Side-chain edits in a minibinder against an Arachnia propionica peptidoglycan-binding protein

The target is a peptidoglycan-binding protein from Arachnia propionica, possibly one domain of it: MTIERPGFSRRKLLSTAAVGVPAMGALSAVNLFGAPAAKANPYVPIDGLWGSGTTAGLQEVLGTPVDGVVSGQNEEWAGPNTALTSGWEWVPASDATGSTVISAMQSRIGVAADGLIGPETIRALAHYLKWSDDSGVLVEPSQVVGSLQGRVQDGWF

The starting binder has 63 residues: QSIEEIVERQFNKEMRAAHPDYFGGKIIKDPKAAQKAFQKAVKKIKKKMKKLKKKLEKLAAAQ

Backbone model:
């Protein structure tokens, strides 16, 4: 960890957070800022599967609310995008209002920030991450998602 | 540092070592070949981490 946020370098923290934690995860669970996030620094595996840990890391980097959830997504895109795993809320297209983390990501990658994952956004994401992949889908395990995860684990996008 | 954290950190370390070009900003022009290489790396390293996790759990239980 780089280390650290300055004010918290007084200890080499072993870790701890949210999504359910082993017995030692509790050090952050009673932390003084109130509700414990499930592990305080969500693990972002570089495994090509965009689950709730990847979403939480992206939310943290982009400065949106951090809950590991991509809300309001058009269920028509769930089947083609097998790399989108836990934490995706799929609803009928007429109810798909989008999510703040996708809208923030869209602003960074240069497409309309409607908060909805779809082929145009996926192509733009791939190009932003230096891939020439124009498929518009994220098939598990996705190398595009792996590149996203590597950046997010390092604390940037 | 918990067994899960050790395994998680080691997994990411090995993924970065196996395919550094994916994270170095280089444009990757053959997406099918890149996808296959990534799939192989994930599969191989996940198996290795399962073995590491079991080994660490056995050592901890012996204490």
């Amino acid at each position: 960890m780089t280390i650290e946020r300055p004010g918290f370098s007084r200890r080499k923290l072993l870790s701890t957070a949210a999504v359910g934690v082993p017995a030692m995860g509790a050090l952050s669970a009673v932390n003084l800022f109130g509700a414990p996030a499930a592990k305080a620094n969500p693990y972002v595996p570089i495994d090509g599967l965009w689950g709730s840990g990847t979403t939480a890391g992206l939310q943290e980097v982009l400065g949106t609310p951090v809950d590991g959830v991509v809300s309001g997504q058009n269920e028509e895109w769930a089947g083609p995008n097998t790399a989108l795993t836990s934490g995706w809320e799929w609803v009928p297209a007429s109810d798909a209002t989008g999510s703040t983390v996708i809208s923030a990501m869209q602003s960074r990658i240069g497409v309309a920030a409607d908060g909805l994952i779809g082929p145009e956004t996926i192509r733009a994401l791939a190009h932003y991450l230096k891939w020439s992949d124009d498929s518009g889908v994220l098939v598990e395990p996705s190398q595009v998602v792996g590149s996203l995860q590597g950046r997010v684990q390092d604390g940037w996008f | 540092q918990s067994i899960e954290e050790i395994v998680e950190r080691q997994f990411n370390k090995e993924m970065r070592a196996a395919h550094p070009d994916y994270f170095g900003g280089k444009i990757i022009k053959d997406p099918k070949a890149a996808q296959k290489a990534f799939q192989k790396a994930v599969k191989k390293i996940k198996k290795k981490m399962k073995k590491l996790k079991k080994k660490l759990e056995k050592l901890a239980a012996a204490q």

The site spans target loops around Y43–G48, K130–D133 and V139–S142, together with the helical stretch from Q143 to D154. The binder meets it with two helices and the loop between them. Its first helix lies against target Y43 and I46, its loop runs beside target W131, and its second helix places F38 between target D47 and P141.

All effects on binding described here, like the structures themselves, come from a prediction model and not from experiments. Edits always name binder residues, and each variant is made from and compared with the current lead, initially the starting binder.

1. E5Q/E8V/Y22A. E5 has no steady contact, E8 rests on target Y43, and Y22 lies against target W131 while its backbone hydrogen-bonds to target S147. The variant is predicted to bind more weakly. Binder Q5, V8 and R9 all meet target Y43, but A22 only grazes the target and loses the backbone bond. The looser loop may outweigh the added helix contacts.

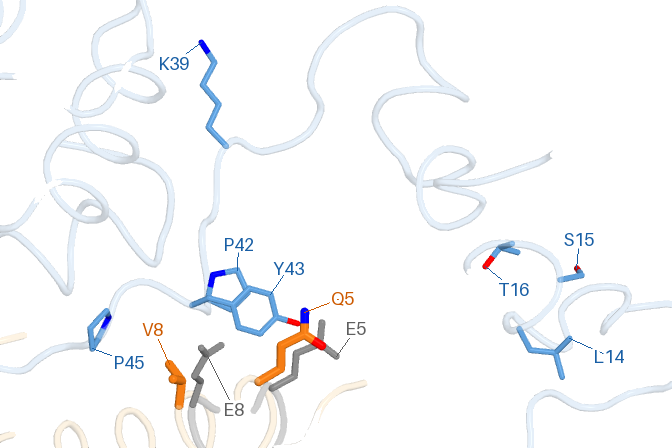
E8V and E5Q near target P42, Y43 and P45, with old side chains gray, new ones orange and target residues blue. Here and below, any dashes link polar atoms that lie close in one sampled model; some don't hold up in repeat predictions, and the text doesn't count them.

2. E8K/F11I/F38I. E8 touches target Y43, F11 covers target I46 and D47, and F38 nestles among target D47, G48, P141–Q143 and G146. A large predicted loss follows. The binder cannot be placed reliably, perhaps because branched isoleucines cannot reproduce the broad packing of two flat rings.

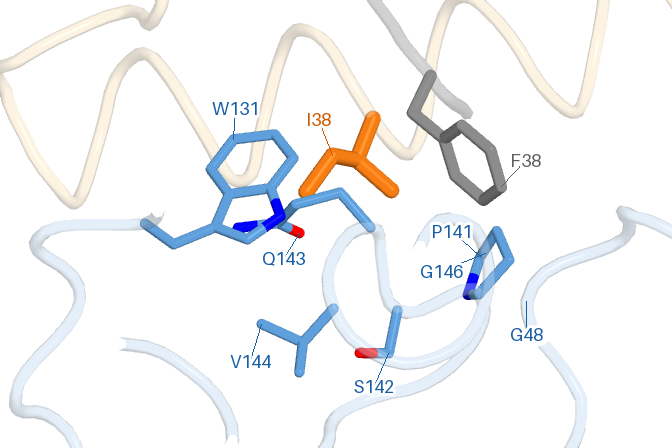
F38I overlaid on the lead's pose, among target G48, P141, Q143 and G146.

3. E8R/F11Y/A34S. The old residues contact target Y43, the I46–D47 pair and W131, respectively. This combination is computed to be unfavorable. In a shifted pose, Y11 hydrogen-bonds to the target I46 backbone and S34 to target Q143, while R8 finds no steady partner and binder Y22 loses its bond to target S147. The new hydroxyls may not repay the cost of leaving water.

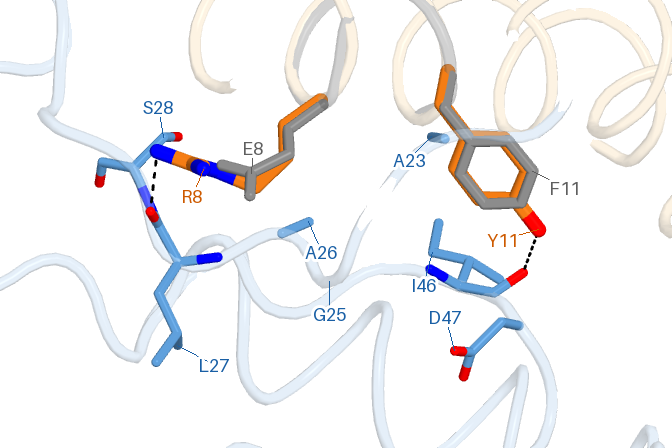
F11Y and E8R with target I46 and D47, the old binder superimposed on the new pose.

4. E5Q/N12Y/Q35N. E5 lacks a steady partner, whereas N12 hydrogen-bonds to the target backbone at V44 and I46, and Q35 does so at V139, P141 and Q143. The variant is predicted to bind far worse. No dependable pose emerges. Backbone bonds demand precise reach, which a bulky ring or a shortened amide could spoil.

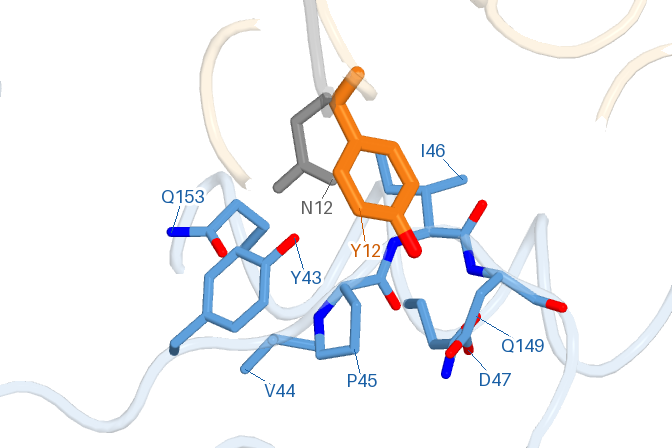
N12Y overlaid on the lead's pose, beside target V44, P45 and I46.

5. S2W/E8A/Y22I. S2 brushes target M24, E8 meets target Y43, and Y22 contacts target W131 and S147. The result is a predicted loss. The binder's placement is uncertain, so contacts cannot explain which edit matters.

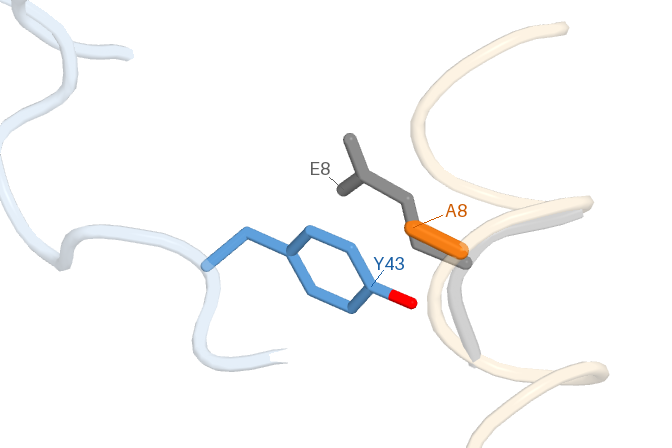
E8A overlaid on the lead's pose, next to target Y43.

6. E5V/F11K/Q35Y. E5 has no lasting contact, F11 lies on target I46 and D47, and Q35 bonds to the target backbone around P141. These edits are predicted to be severely damaging. With no trustworthy pose, one can only infer that lysine brings charge to a partly nonpolar contact and that tyrosine cannot copy the amide's bonds.

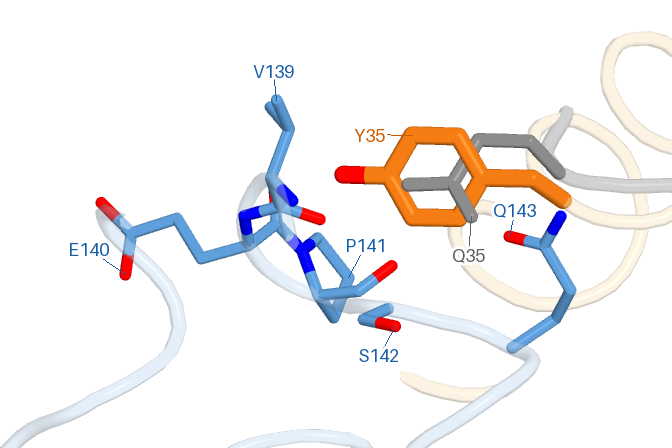
Q35Y overlaid on the lead's pose, along target V139–Q143.

7. F11I/R16N/Q35V. F11 and R16 both touch target I46, and R16 also forms a salt bridge with target D154 and bonds to the target G150 backbone. Q35 holds the target backbone around P141. The variant is predicted to bind much more weakly. Its pose is unresolved, but asparagine lacks arginine's charge and reach, and valine's side chain cannot hydrogen-bond, so two polar anchors probably disappear together.

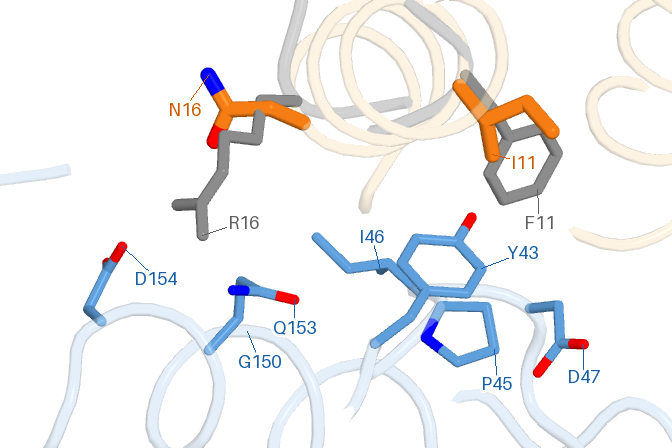
R16N and F11I overlaid on the lead's pose, with target I46, D47, G150 and D154.

8. E5Q/I27F/F38W. E5 makes no steady contact, I27 leans on target K130, and F38 sits between the target's D47 and P141 loops. The set is predicted to bind worse. F27 still meets target K130, while W38 gains target I46 but gives up G48, S142 and Q143. Binder F11 loses target I46, and binder Q35 loses its bond to the target Q143 backbone, suggesting that the larger ring disturbs its neighbors.

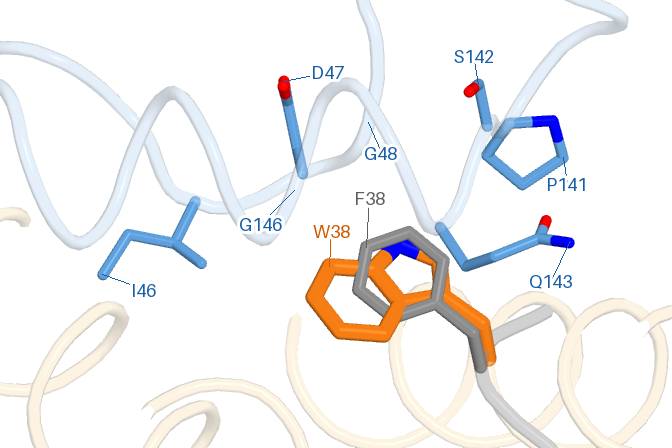
F38W among target I46, D47, P141 and G146.

9. E8W/F11N/R16H. Along the first helix, E8 contacts target Y43, F11 covers target I46 and D47, and R16 pairs with target D154. The change is computed to be strongly unfavorable. No clear binding arrangement is found; losing both the phenyl ring and the long cation around target I46 is a plausible cause.

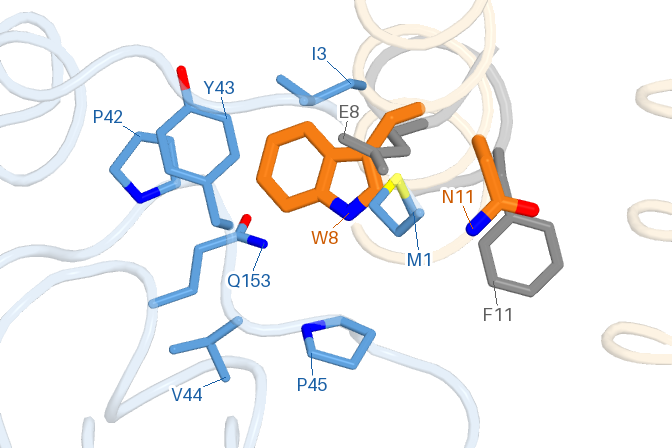
E8W and F11N near target P42, Y43, V44 and P45.

10. N12W/F23N/Q39F. N12 bonds to the target backbone at V44 and I46, F23 lies against target I46, G146, S147 and G150, and Q39 touches target P141. The predicted loss is large, and the pose is indeterminate. As in variant 4, a bulky ring replaces the small amide at position 12, though the other edits may contribute.

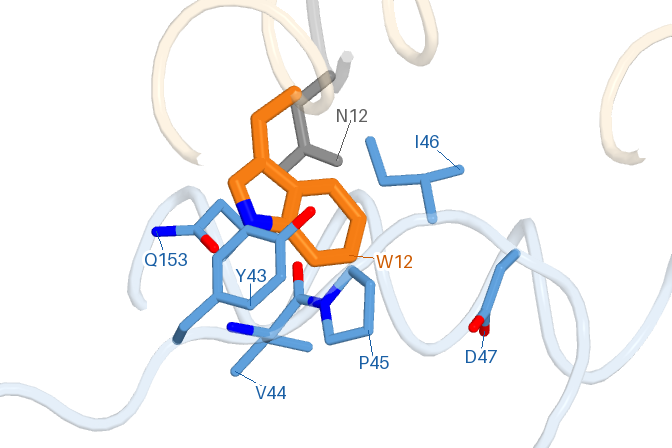
N12W overlaid on the lead's pose, beside target V44, I46 and Q153.

11. E4M/E8I/Q39V. E4 has no steady partner, E8 rests on target Y43, and Q39 on target P141. The variant is predicted to bind far more weakly. It has no reliable pose, and the modest contacts of the old residues do not explain so large an effect.

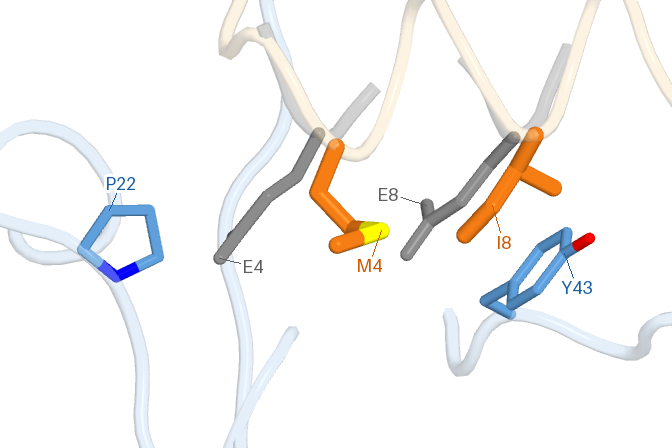
E8I and E4M overlaid on the lead's pose, with target P22 and Y43.

12. E5Q/Y22A/K29E. E5 has no stable contact, Y22 meets target W131 and S147, and the K29 backbone bonds to target S132. This variant is predicted to bind more tightly and becomes the current lead, carrying all three edits forward. The pose shifts, A22 keeps both the packing on target W131 and the backbone bond to target S147, and E29 hydrogen-bonds to target S132. Q5 remains unengaged. Variant 1 shares E5Q/Y22A, so the difference lies in adding K29E, retaining E8, or both.

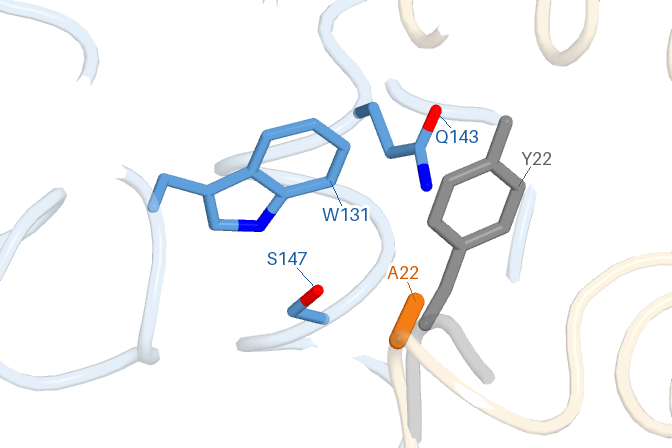
Y22A beside target W131, Q143 and S147.

13. F23W/I27L/K46T. F23 spans target I46 and the helix around G146, I27 touches target K130, and K46 grazes target D47. The edits are predicted to be tolerated, with about equal binding, and are not kept. In a shifted pose, W23 only skims target S147, L27 still meets target K130, and T46 has no steady contact. New packing of binder P31 on target W131 may offset what position 23 loses.

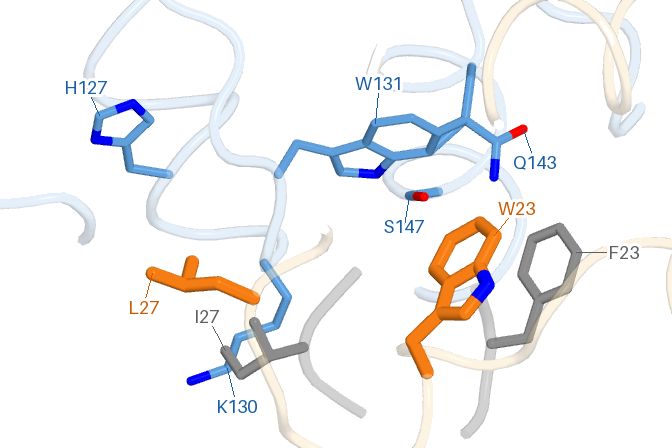
F23W and I27L with target K130, W131 and S147, the old binder superimposed on the new pose.

14. M15R/I28V/E29Q. M15 touches target I46, I28 rests on target W131 and pairs its backbone with target K130 and S132, and E29 bonds to target S132. The combination is predicted to be highly damaging. No pose can be trusted, but placing a charge beside nonpolar target I46 is one possible cause.

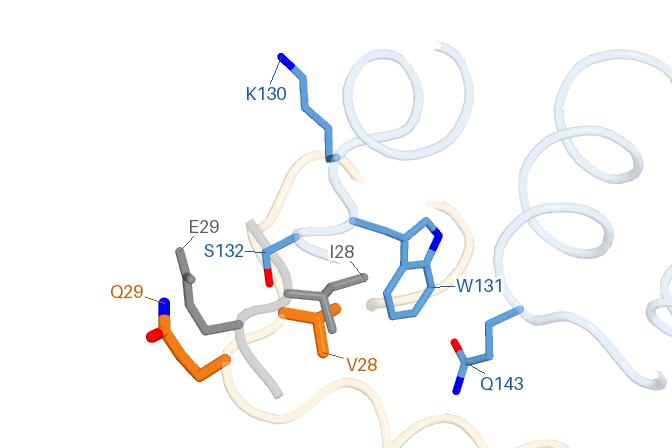
I28V and E29Q alongside target K130, W131 and S132.

15. F11M/I28V/F38W. F11 and F38 flank target D47, while I28 lies on target W131. The variant is predicted to bind much worse. Its placement is uncertain. As in variant 2, both phenylalanines are replaced, which hints that their shapes matter.

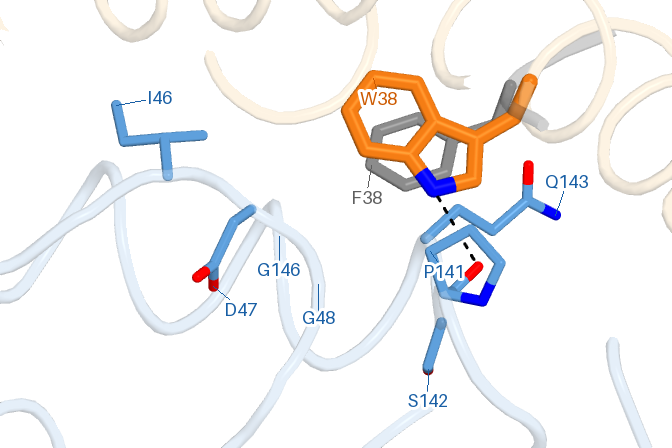
F38W with target D47, G48, P141 and Q143.

16. E8V/P31R/A34L. E8 touches target Y43 and bonds to it through the binder backbone, P31 meets target D133, and A34 meets target W131. A large predicted loss results, with no well-defined pose. Larger residues at the start of the second helix may crowd the target's W131 loop.

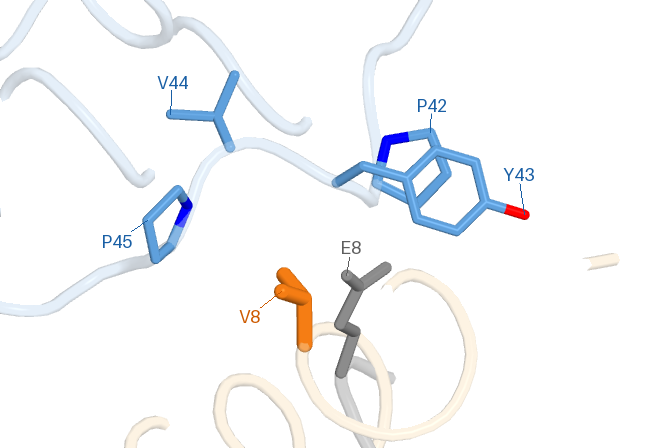
E8V near target P42, Y43 and P45.

17. E8T/R9K/I28V. E8 contacts target Y43, R9 has no steady partner, and I28 runs along target K130–S132. The variant is predicted to be advantageous and becomes the current lead. The pose shifts: T8 nestles against target F33, Y43 and P45 and hydrogen-bonds to target N41, while K9 reaches target Y43. Binder E4 gains target F33 and G34, and binder Q5 gains target N41, although binder N12 leaves target Y43 and binder V42 leaves target D47. V28 keeps most of the old contacts. Threonine, small and able both to pack and to bond, may let the helix settle across more surface. The result also suggests that I28V alone does not explain variants 14 and 15.

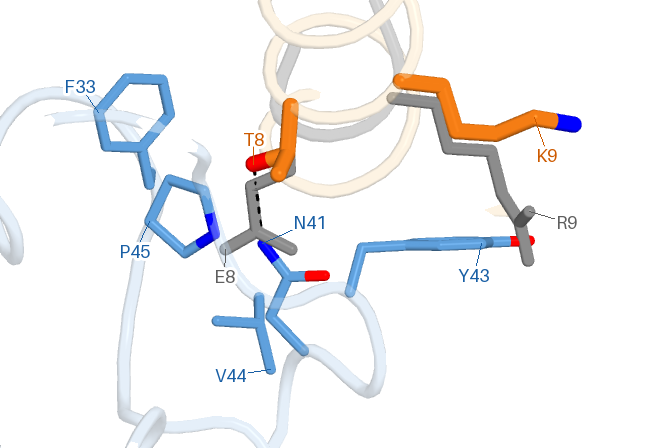
E8T and R9K with target F33, N41, Y43 and P45, the old binder superimposed on the new pose.

The best design overall is variant 17, which carries E5Q/E8T/R9K/Y22A/I28V/K29E and is predicted to bind far more tightly than the start: QSIEQIVTKQFNKEMRAAHPDAFGGKIVEDPKAAQKAFQKAVKKIKKKMKKLKKKLEKLAAAQ

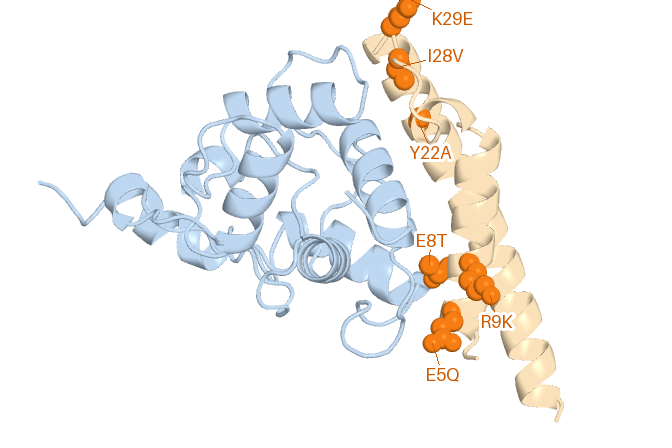
The final complex, with the target pale blue, the binder pale orange and side chains that differ from the start as orange spheres.

The predictions favor a binder that combines snug nonpolar packing with hydrogen bonds to the target's backbone. Because every variant combines edits, the preference at each position is an inference. The core appears to need phenyl rings at binder F11 and F38, on either side of target D47. It also favors amides of the original lengths at binder N12 and Q35, and a long cation at binder R16 to reach target D154.

Around this core, the predictions favor compact residues at binder A22, V28, P31 and A34 along the target's W131 loop, with backbone bonds to target K130, S132 and S147 preserved. Glutamate at binder position 29 accompanies a predicted gain, as does threonine at position 8, where the first helix extends its contacts to target F33 and N41. Binder positions 23 and 27 accept tryptophan and leucine without predicted benefit. The changes to avoid are bulky rings in place of the backbone-binding amides, reshaping either core phenylalanine, removing the salt bridge, adding charge at binder positions 11 or 15 beside target I46, and enlarging binder positions 31 and 34.